Redesigning a helical minibinder for a Paracoccaceae Hpt domain

The starting design is an 89-residue helical minibinder that lays its first helix across a helical face of an Hpt domain-containing protein from Paracoccaceae, with its third helix supporting one edge.

Target sequence: MRMTGGVRMLPGGIAGALQRAGIGPDDGTLDVMAFETILAEFGPDLLSRVAASFRAEAQGALDALDTAVAARDAVAAGQQCHFIKGSALYLALGRLSGLCERLEGEARSGECPGPDAAASLRAEVIHGLDALIALGLLTDR

Starting binder sequence: MSKSEEEIEVEFFKFLLNFRIDIEKGEGDDDIKEFVRENAEDYKEEGDELFEKLAEKYPEIPEERIEELMKKVSKKNGSFLKKVFKKVE

Folding the sequences together gives this model.
Amino acid sequence: MRMTGGVRMLPGGIAGALQRAGIGPDDGTLDVMAFETILAEFGPDLLSRVAASFRAEAQGALDALDTAVAARDAVAAGQQCHFIKGSALYLALGRLSGLCERLEGEARSGECPGPDAAASLRAEVIHGLDALIALGLLTDR
Amino acid sequence: MSKSEEEIEVEFFKFLLNFRIDIEKGEGDDDIKEFVRENAEDYKEEGDELFEKLAEKYPEIPEERIEELMKKVSKKNGSFLKKVFKKVE
């Protein structure tokens, strides 16, 4: 059975959908077991709305991070990493949340993330969004 | 469901997931019962604060309806809570 607006029917399961999108099911982009648990409990309609919220909020947070990095404002940079970390965890985006946690920790110790770190975080957000699109939780619009 | 109601469900989902993450980080089998007891009052206060924020942000949505939406999302989280409390008991 195929339904619009969610992850209700995925040939080959979540791992198959990620694989078809060129995303390794074991590369950490998505914690598949955690995601399956959340999906089973809350359903695809709610998770699609959460994914849309993530896409919208992550763009703003990434822009604010770039501004903080350019200003060498470690406190502001850490705040954006903390925000993205929480948002990533709601969708089981493990590699993204781990990167955010590392950068937040460095910012708390006074080490402002550099432009390379901010670029890596932006690339990981995009990779996470690609995973959510592959799962049918987002449209590529 | 209205767009405002959908947003309320998303915000409450985030609240519930933060609580689950906190439990999982603080979990030891011997200490999970004590962790839940020690944090229950703070969690309730945070939930009440979230309710007040949502009521202010969405004045067009009756407070009774906001409570219904929050309860609807909570019921979806019920299997997790049963596992936690079964483990504690």

All the structures here, and every gain or loss in binding, are computational estimates rather than measurements.

On the first helix, the binder's Phe13 sits among the target's Ile38, Phe42, Leu46, Leu47, Val50 and Tyr90. The binder's Val10, Leu17 and Ile21 extend this nonpolar stripe, which is flanked by salt bridges from its Glu9, Lys14 and Arg20 to the target's Arg49, Glu57 and Glu41, respectively. From the third helix, the binder's Val73, Lys76 and Asn77 gather around the target's Phe42. Substitutions always refer to the binder, and each design is made from the running best, initially this one.

The first design is E6D/E9L/R20P. The binder's Glu6 rests against the target's Arg49, its Glu9 pairs with that same arginine, and its Arg20 pairs with the target's Glu41. Predicted binding worsens sharply, and no reliable docking emerges. Both salt-bridging side chains are gone and proline tends to disrupt a helix, though these effects cannot be separated here.

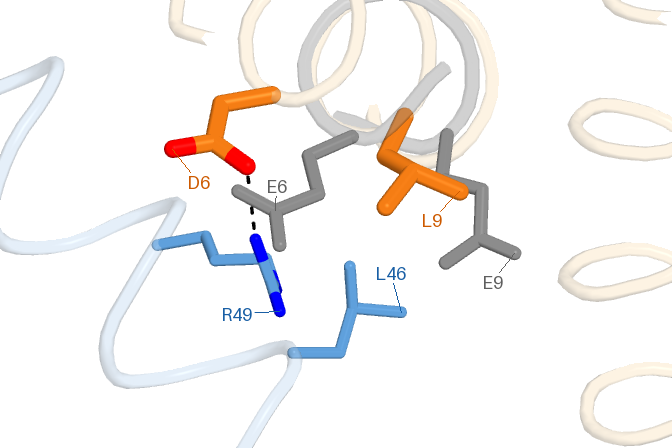
E6D and E9L beside the target's Leu46 and Arg49, with old side chains in gray, new ones in orange and target residues in blue. Here and below, any dashes link polar atoms that lie close in one sampled model; the text goes by what most predictions agree on, which may be fewer bonds.

Next, N18D alters a binder asparagine that lies against the target's Tyr90 and hydrogen-bonds to it. Relative to the running best, N18D makes the protein a better predicted binder. Aspartate keeps both the packing and the hydrogen bond. Its charged carboxylate may be a stronger acceptor for the tyrosine hydroxyl, at almost no change in shape. N18D is carried forward.

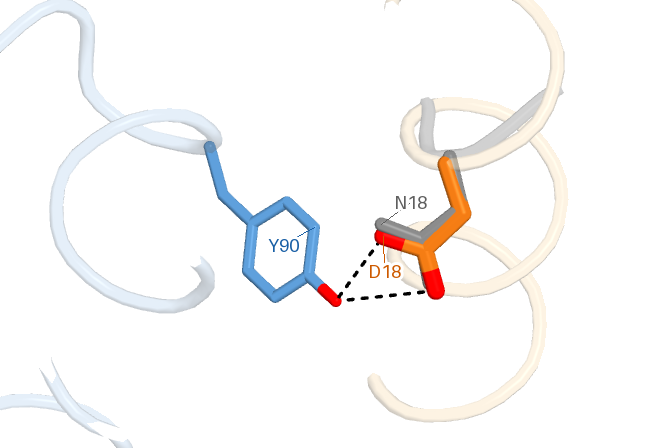
N18D with the target's Tyr90.

S79Y replaces a serine on the binder's third helix that only grazes the target's Glu41. The prediction is that this leaves the binder holding the target less tightly. The tyrosine finds no lasting partner on the target, so its extra bulk appears to buy nothing.

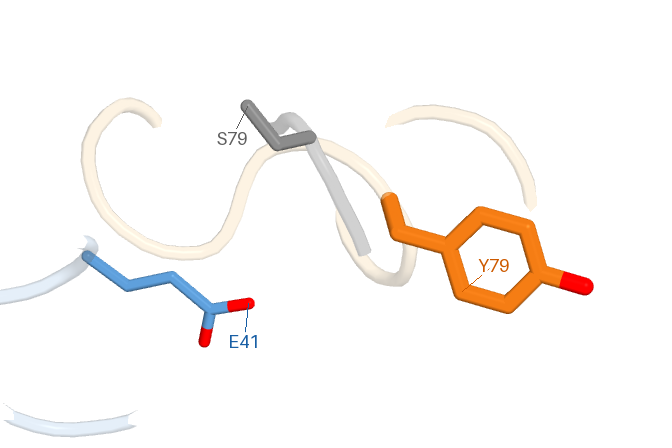
S79Y with the target's Glu41.

E41G concerns the binder's own Glu41, on the second helix and without any steady contact with the target. As a variant of the running best, it is computed to be a weaker binder. Glycine makes no contact either. Its flexible backbone favors helices poorly, so I suspect a less stable scaffold.

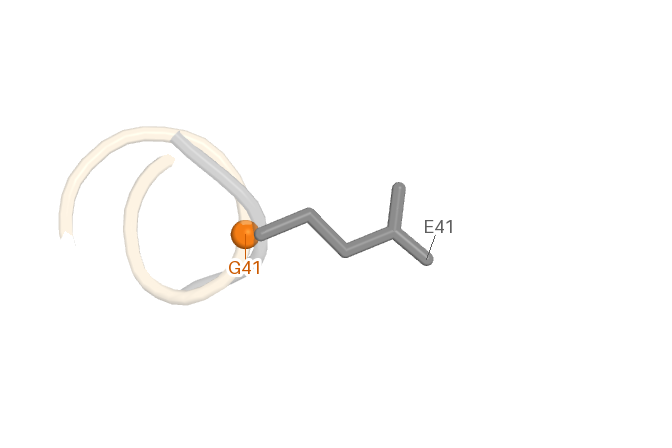
E41G, with no target residue close enough to draw.

Y43F removes the hydroxyl from another second-helix residue that lies off the interface. The Y43F variant is a weaker predicted binder than the running best. The new phenylalanine stays clear of the target, but the binder's Val73 loses the target's Phe42, while its Phe13 picks up a contact with the target's Tyr90 that the running best lacks. A small change within the bundle may be shifting the binding helices.

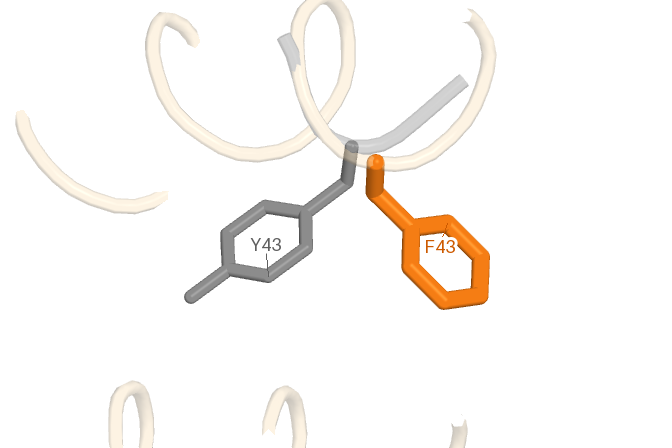
Y43F, with no target residue near enough to show.

In E6K/L17Y/K76V, the binder's Glu6 starts against the target's Arg49, and its Leu17 against Ile38, Phe42 and Tyr90. Its Lys76 lies on the target's Phe42 and hydrogen-bonds to that residue's backbone. With these substitutions, modelled binding falls steeply. The new side chains keep the same neighbors, but valine cannot supply the hydrogen bond and lysine brings positive charge to an arginine. The binder's Phe13 also trades the target's Ile38 and Leu47 for Tyr90, and its Val73 leaves Phe42. The larger Tyr17 may be disturbing the central packing.

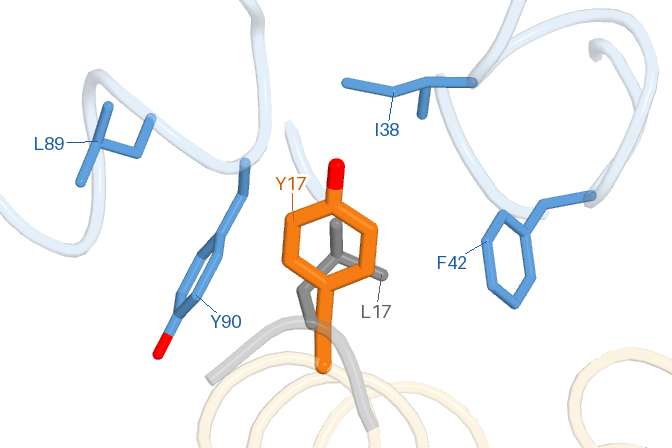
L17Y among the target's Ile38, Phe42, Leu89 and Tyr90.

E9Q/K14G/D30G changes the binder's Glu9, paired with the target's Arg49, and its Asp30, which is off the interface. It also changes Lys14, which bridges to the target's Glu57, hydrogen-bonds to Ser53 and leans on Tyr90. Against the running best, this makes a far poorer predicted binder, with no convincing placement on the target. Losing the charge pairs while adding helical glycines could cost both attraction and rigidity.

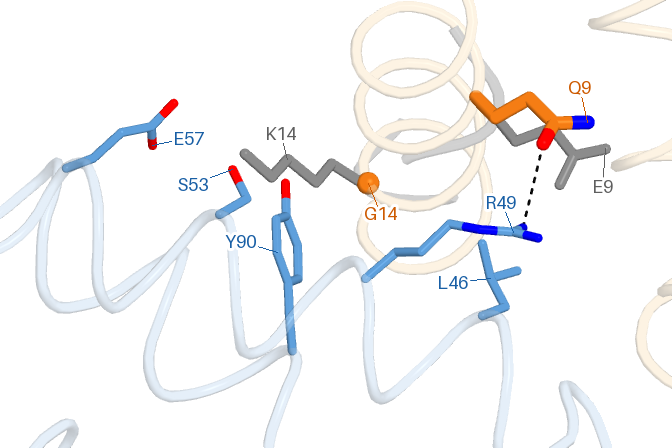
K14G and E9Q with the target's Leu46, Arg49, Ser53, Glu57 and Tyr90.

A55V enlarges a second-helix alanine that makes no sustained contact with the target. It is expected to leave the binder attached much less tightly. Valine is also out of contact, and the only new interaction, between the binder's Phe13 and the target's Tyr90, does not explain the drop. A branched side chain may fit badly inside the bundle.

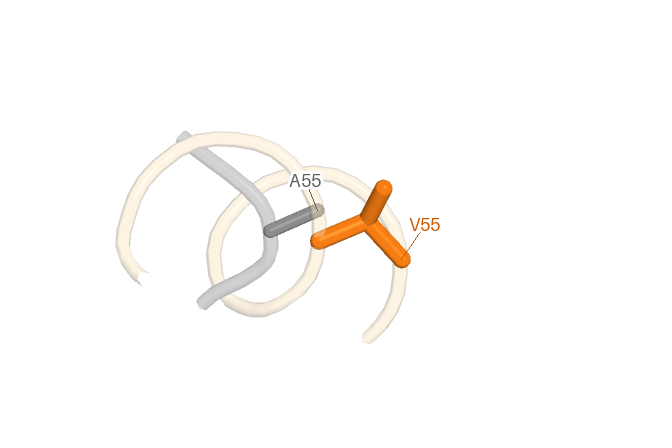
A55V, with no target residue within drawing range.

E9K/F13L/F80Y involves the binder's Glu9, the partner of the target's Arg49, and its Phe13, nestled among the target's Ile38, Phe42, Leu46, Leu47 and Val50. The binder's Phe80 just brushes the target's Glu41. This variant of the running best is predicted to be a much weaker binder, and its position on the target is uncertain. Lysine should repel the arginine, and leucine probably underfills the space the ring occupied. Either could be responsible.

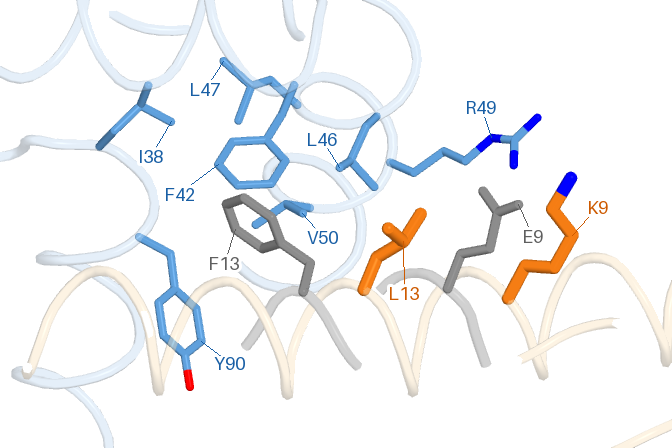
F13L and E9K with the target's Ile38, Phe42, Leu46, Leu47, Arg49, Val50 and Tyr90.

K14L changes only the binder lysine that reaches the target's Ser53, Glu57 and Tyr90. The K14L variant is far weaker than the running best in predicted binding, and it yields no trustworthy complex. Here the loss belongs to a single position. Leucine is comfortable in a helix and could in principle lie against a tyrosine, so the likely problem is the missing reach and positive charge beside the target's Glu57.

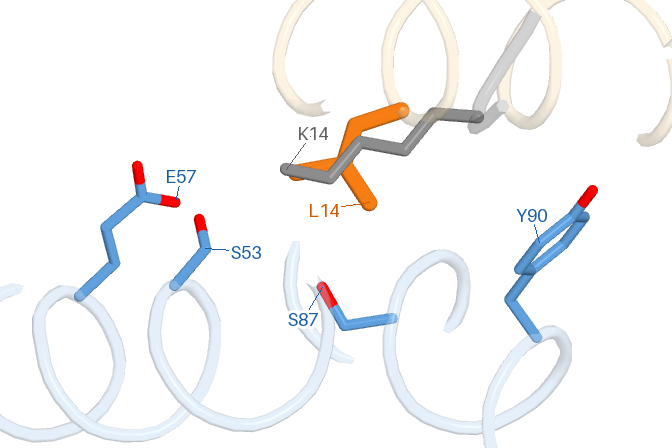
K14L with the target's Ser53, Glu57, Ser87 and Tyr90.

V10I/F13W/K14M takes in the binder's Val10, which rests on the target's Arg49 and Val50, along with Phe13 in the nonpolar patch and Lys14 opposite the target's Glu57. Computed binding deteriorates badly, and no dependable arrangement is found. Isoleucine and tryptophan might crowd the surface, but methionine also removes the charge at position 14, which could be enough by itself.

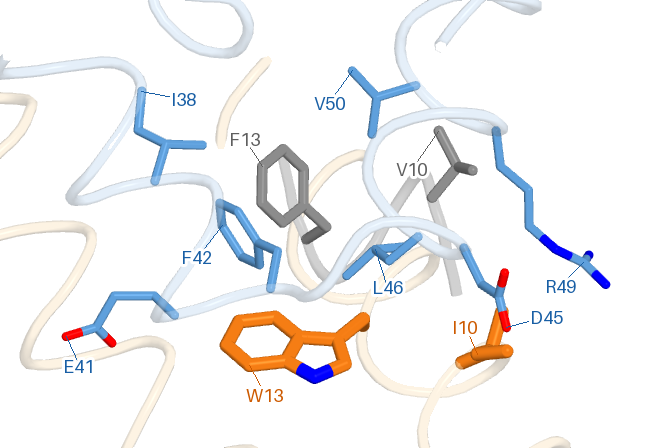
F13W and V10I with the target's Ile38, Glu41, Phe42, Asp45, Leu46, Arg49 and Val50.

L17M/K71E/K83R combines a change at the binder's Leu17, in contact with the target's Ile38, Phe42 and Tyr90, with changes at third-helix lysines that have no steady target partner. Compared with the running best, the set makes a better binder in the model. Arg83 forms a new salt bridge to the target's Glu41, and Glu71 stays off the interface. Met17 keeps the target's Ile38 and Tyr90, although both it and the binder's Asn77 let go of Phe42. The added bridge is an attractive explanation, but it is not tested alone. All three substitutions are carried forward.

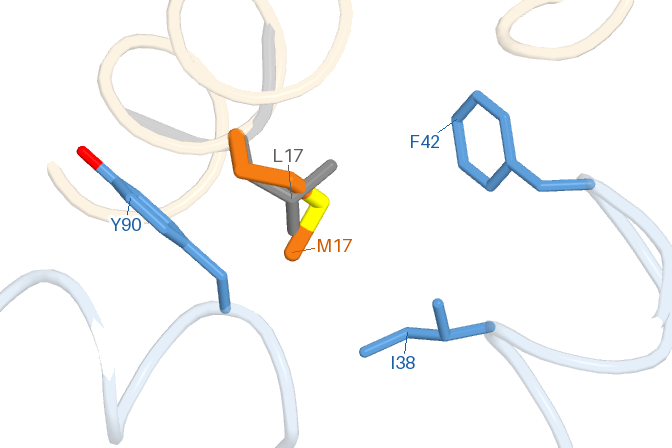
L17M with the target's Ile38, Phe42 and Tyr90.

K14R/G26A/D42P again alters the lysine facing the target's Ser53, Glu57 and Tyr90, together with the binder's Gly26 in a loop and its Asp42 in the second helix, both away from the target. The model suggests that this leaves the binder gripping more tightly. Arg14 gives up the hydrogen bond to Ser53 but keeps the salt bridge and the tyrosine packing. The binder's Asn77 returns to the target's Phe42, and its Glu11, previously close to the target's like-charged Glu57, no longer is. Ala26 and Pro42 make no contacts but might stiffen the scaffold, so arginine cannot take sole credit. This becomes the running best.

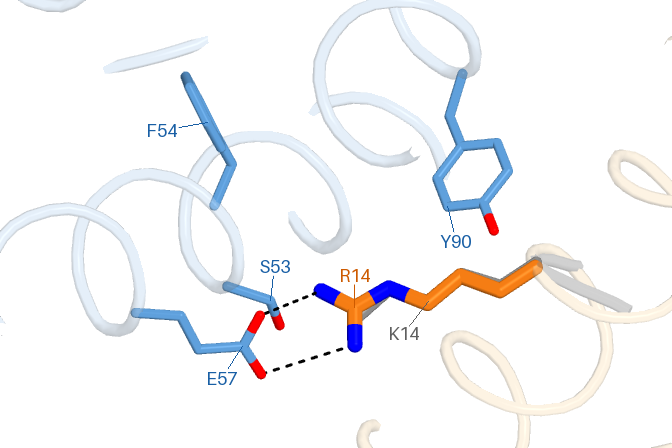
K14R with the target's Ser53, Phe54, Glu57 and Tyr90.

In V10M/R20L/I21V, the binder's Val10 begins on the target's Arg49 and Val50, its Arg20 is paired with Glu41, and its Ile21 touches Leu89 and Tyr90. As a variant of the running best, this is a much weaker predicted binder. Met10 keeps its neighbors, but Leu20 loses contact and Val21 reaches only Leu89. The binder's Leu16 and Met17 settle onto the target's Phe42, while its Phe13 loses Ile38, Val73 loses Leu46 and Lys76 loses its backbone hydrogen bond. The extra nonpolar packing apparently cannot make up for these losses and the missing salt bridge.

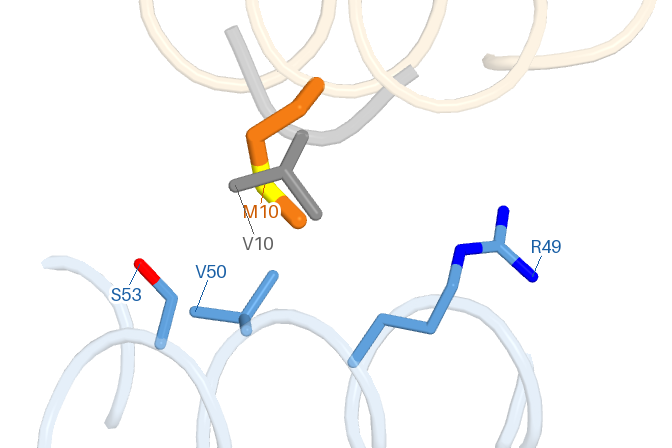
V10M with the target's Arg49, Val50 and Ser53.

R14M/R20Y/F80K replaces the binder arginines paired with the target's Glu57 and Glu41, plus the phenylalanine at the fringe of Glu41. The variant is computed to bind far more weakly than the running best. Met14 retains only the packing on the target's Tyr90, Tyr20 has no stable partner, and Lys80 merely skims Thr37 and Glu41. The binder's Val84 gains the target's Ala34 and Thr37, but its Arg83 bridge, Lys76 hydrogen bond and Asn77 packing all disappear. Stripping away the pairing with both target glutamates is the likeliest cause.

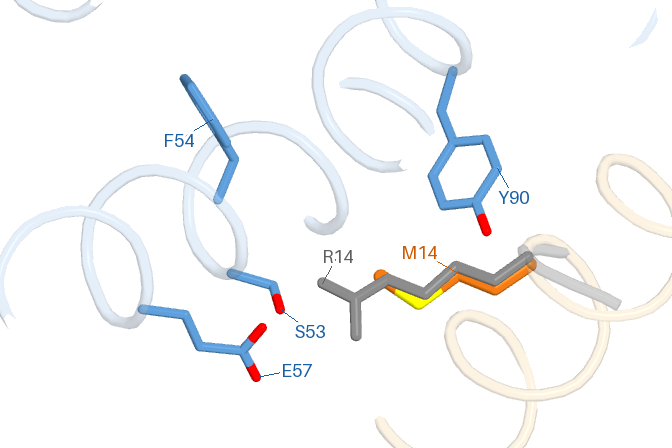
R14M with the target's Ser53, Phe54, Glu57 and Tyr90.

R14G/V73L/K76Q changes the binder's Arg14, which meets the target's Glu57 and Tyr90, its Val73, on Phe42 and Leu46, and its Lys76, hydrogen-bonded to the Phe42 backbone. Binding worsens in the prediction. Gln76 preserves the hydrogen bond and packing, but Leu73 holds only Leu46 and Gly14 hardly reaches Tyr90. The lost salt bridge probably contributes, though the drop is milder than in other designs lacking that charge, and the contacts do not say why.

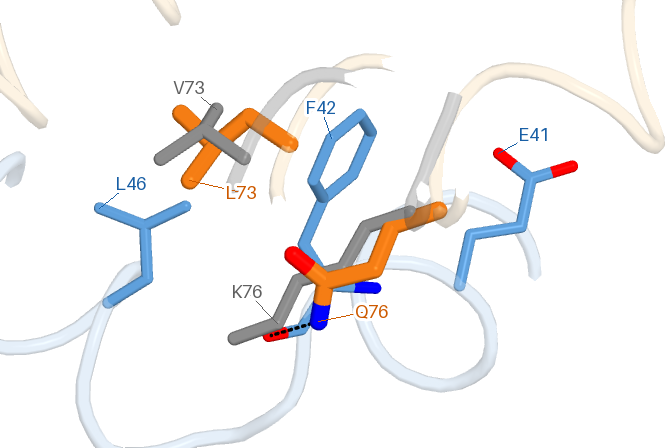
K76Q and V73L with the target's Glu41, Phe42 and Leu46.

L16A trims a binder leucine that only glances off the target's Phe42. Relative to the running best, it makes a poorer predicted binder. Alanine has no steady contact, and the binder's Val73 loses the target's Phe42 and Leu46. The binder's Met1, Glu9 and Met17 newly touch the target's Arg49, Leu46 and Phe42, respectively. Leu16 may serve mainly to keep the first and third helices in register.

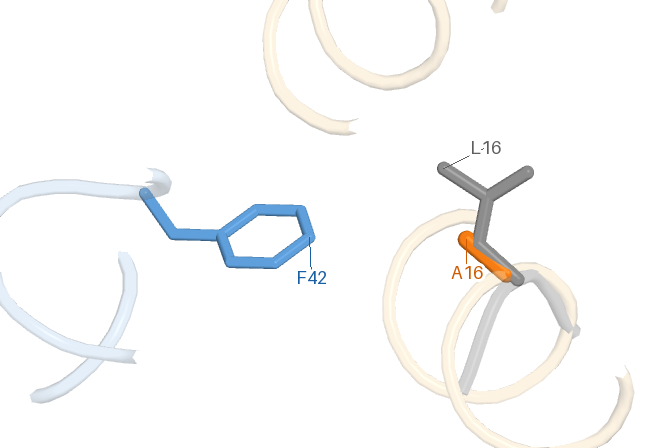
L16A with the target's Phe42.

M17Y/I21F/F80M alters the binder's Met17, on the target's Ile38 and Tyr90, its Ile21, on Leu89 and Tyr90, and its Phe80, at the edge of Glu41. These are expected to leave it binding much less tightly, and no credible complex forms. Rigid rings on successive turns may be too bulky around the target's Tyr90, consistent with the earlier Tyr17 design, although neither isolates that substitution.

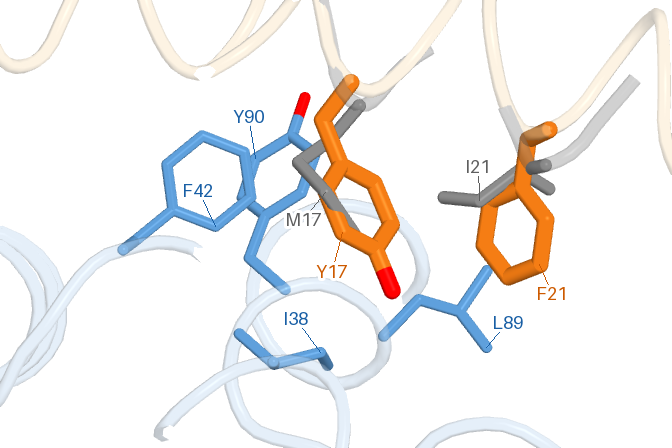
M17Y and I21F with the target's Ile38, Phe42, Leu89 and Tyr90.

The best design overall therefore carries K14R/L17M/N18D/G26A/D42P/K71E/K83R. It is predicted to bind far better than the start, with a confidently modelled interface.

Final binder sequence: MSKSEEEIEVEFFRFLMDFRIDIEKAEGDDDIKEFVRENAEPYKEEGDELFEKLAEKYPEIPEERIEELMEKVSKKNGSFLKRVFKKVE

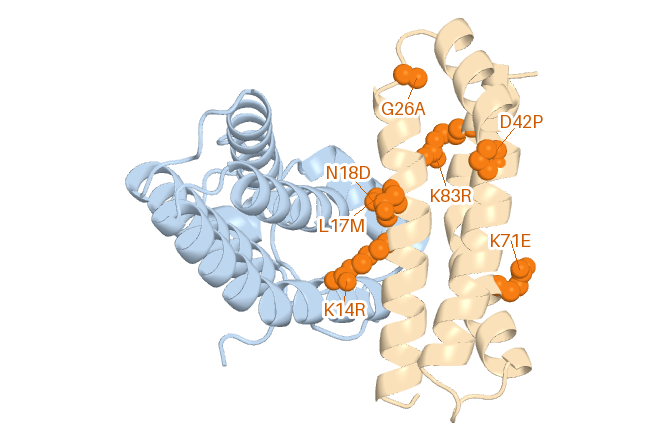
The final complex, with the target in pale blue, the binder in pale orange and side chains that differ from the start as orange spheres.

For this target, the predictions favor a nonpolar stripe bordered by complementary charges. Phenylalanine at binder position 13 fills the patch around the target's Ile38, Phe42, Leu46, Leu47 and Val50, supported by Val10, Ile21 and methionine or leucine at 17. The binder's Val73, Asn77 and a hydrogen-bond donor at 76 cover the target's Phe42. At the border, the best-supported preferences are a long, positive side chain at 14 for the target's Glu57 and aspartate at 18 for its Tyr90. Glutamate at 9 facing the target's Arg49, and arginines at 20 and 83 facing its Glu41, are also favored, though that evidence, like the evidence for the stripe, comes from combined substitutions.

The predictions argue against neutralizing or reversing those charges, resizing Phe13, putting aromatic rings at 17 and 21, and introducing glycine into the helices. They also favor keeping the binder's Leu16, Glu41, Tyr43, Ala55 and Ser79, where single substitutions weaken modelled binding even though these residues have little or no contact with the target.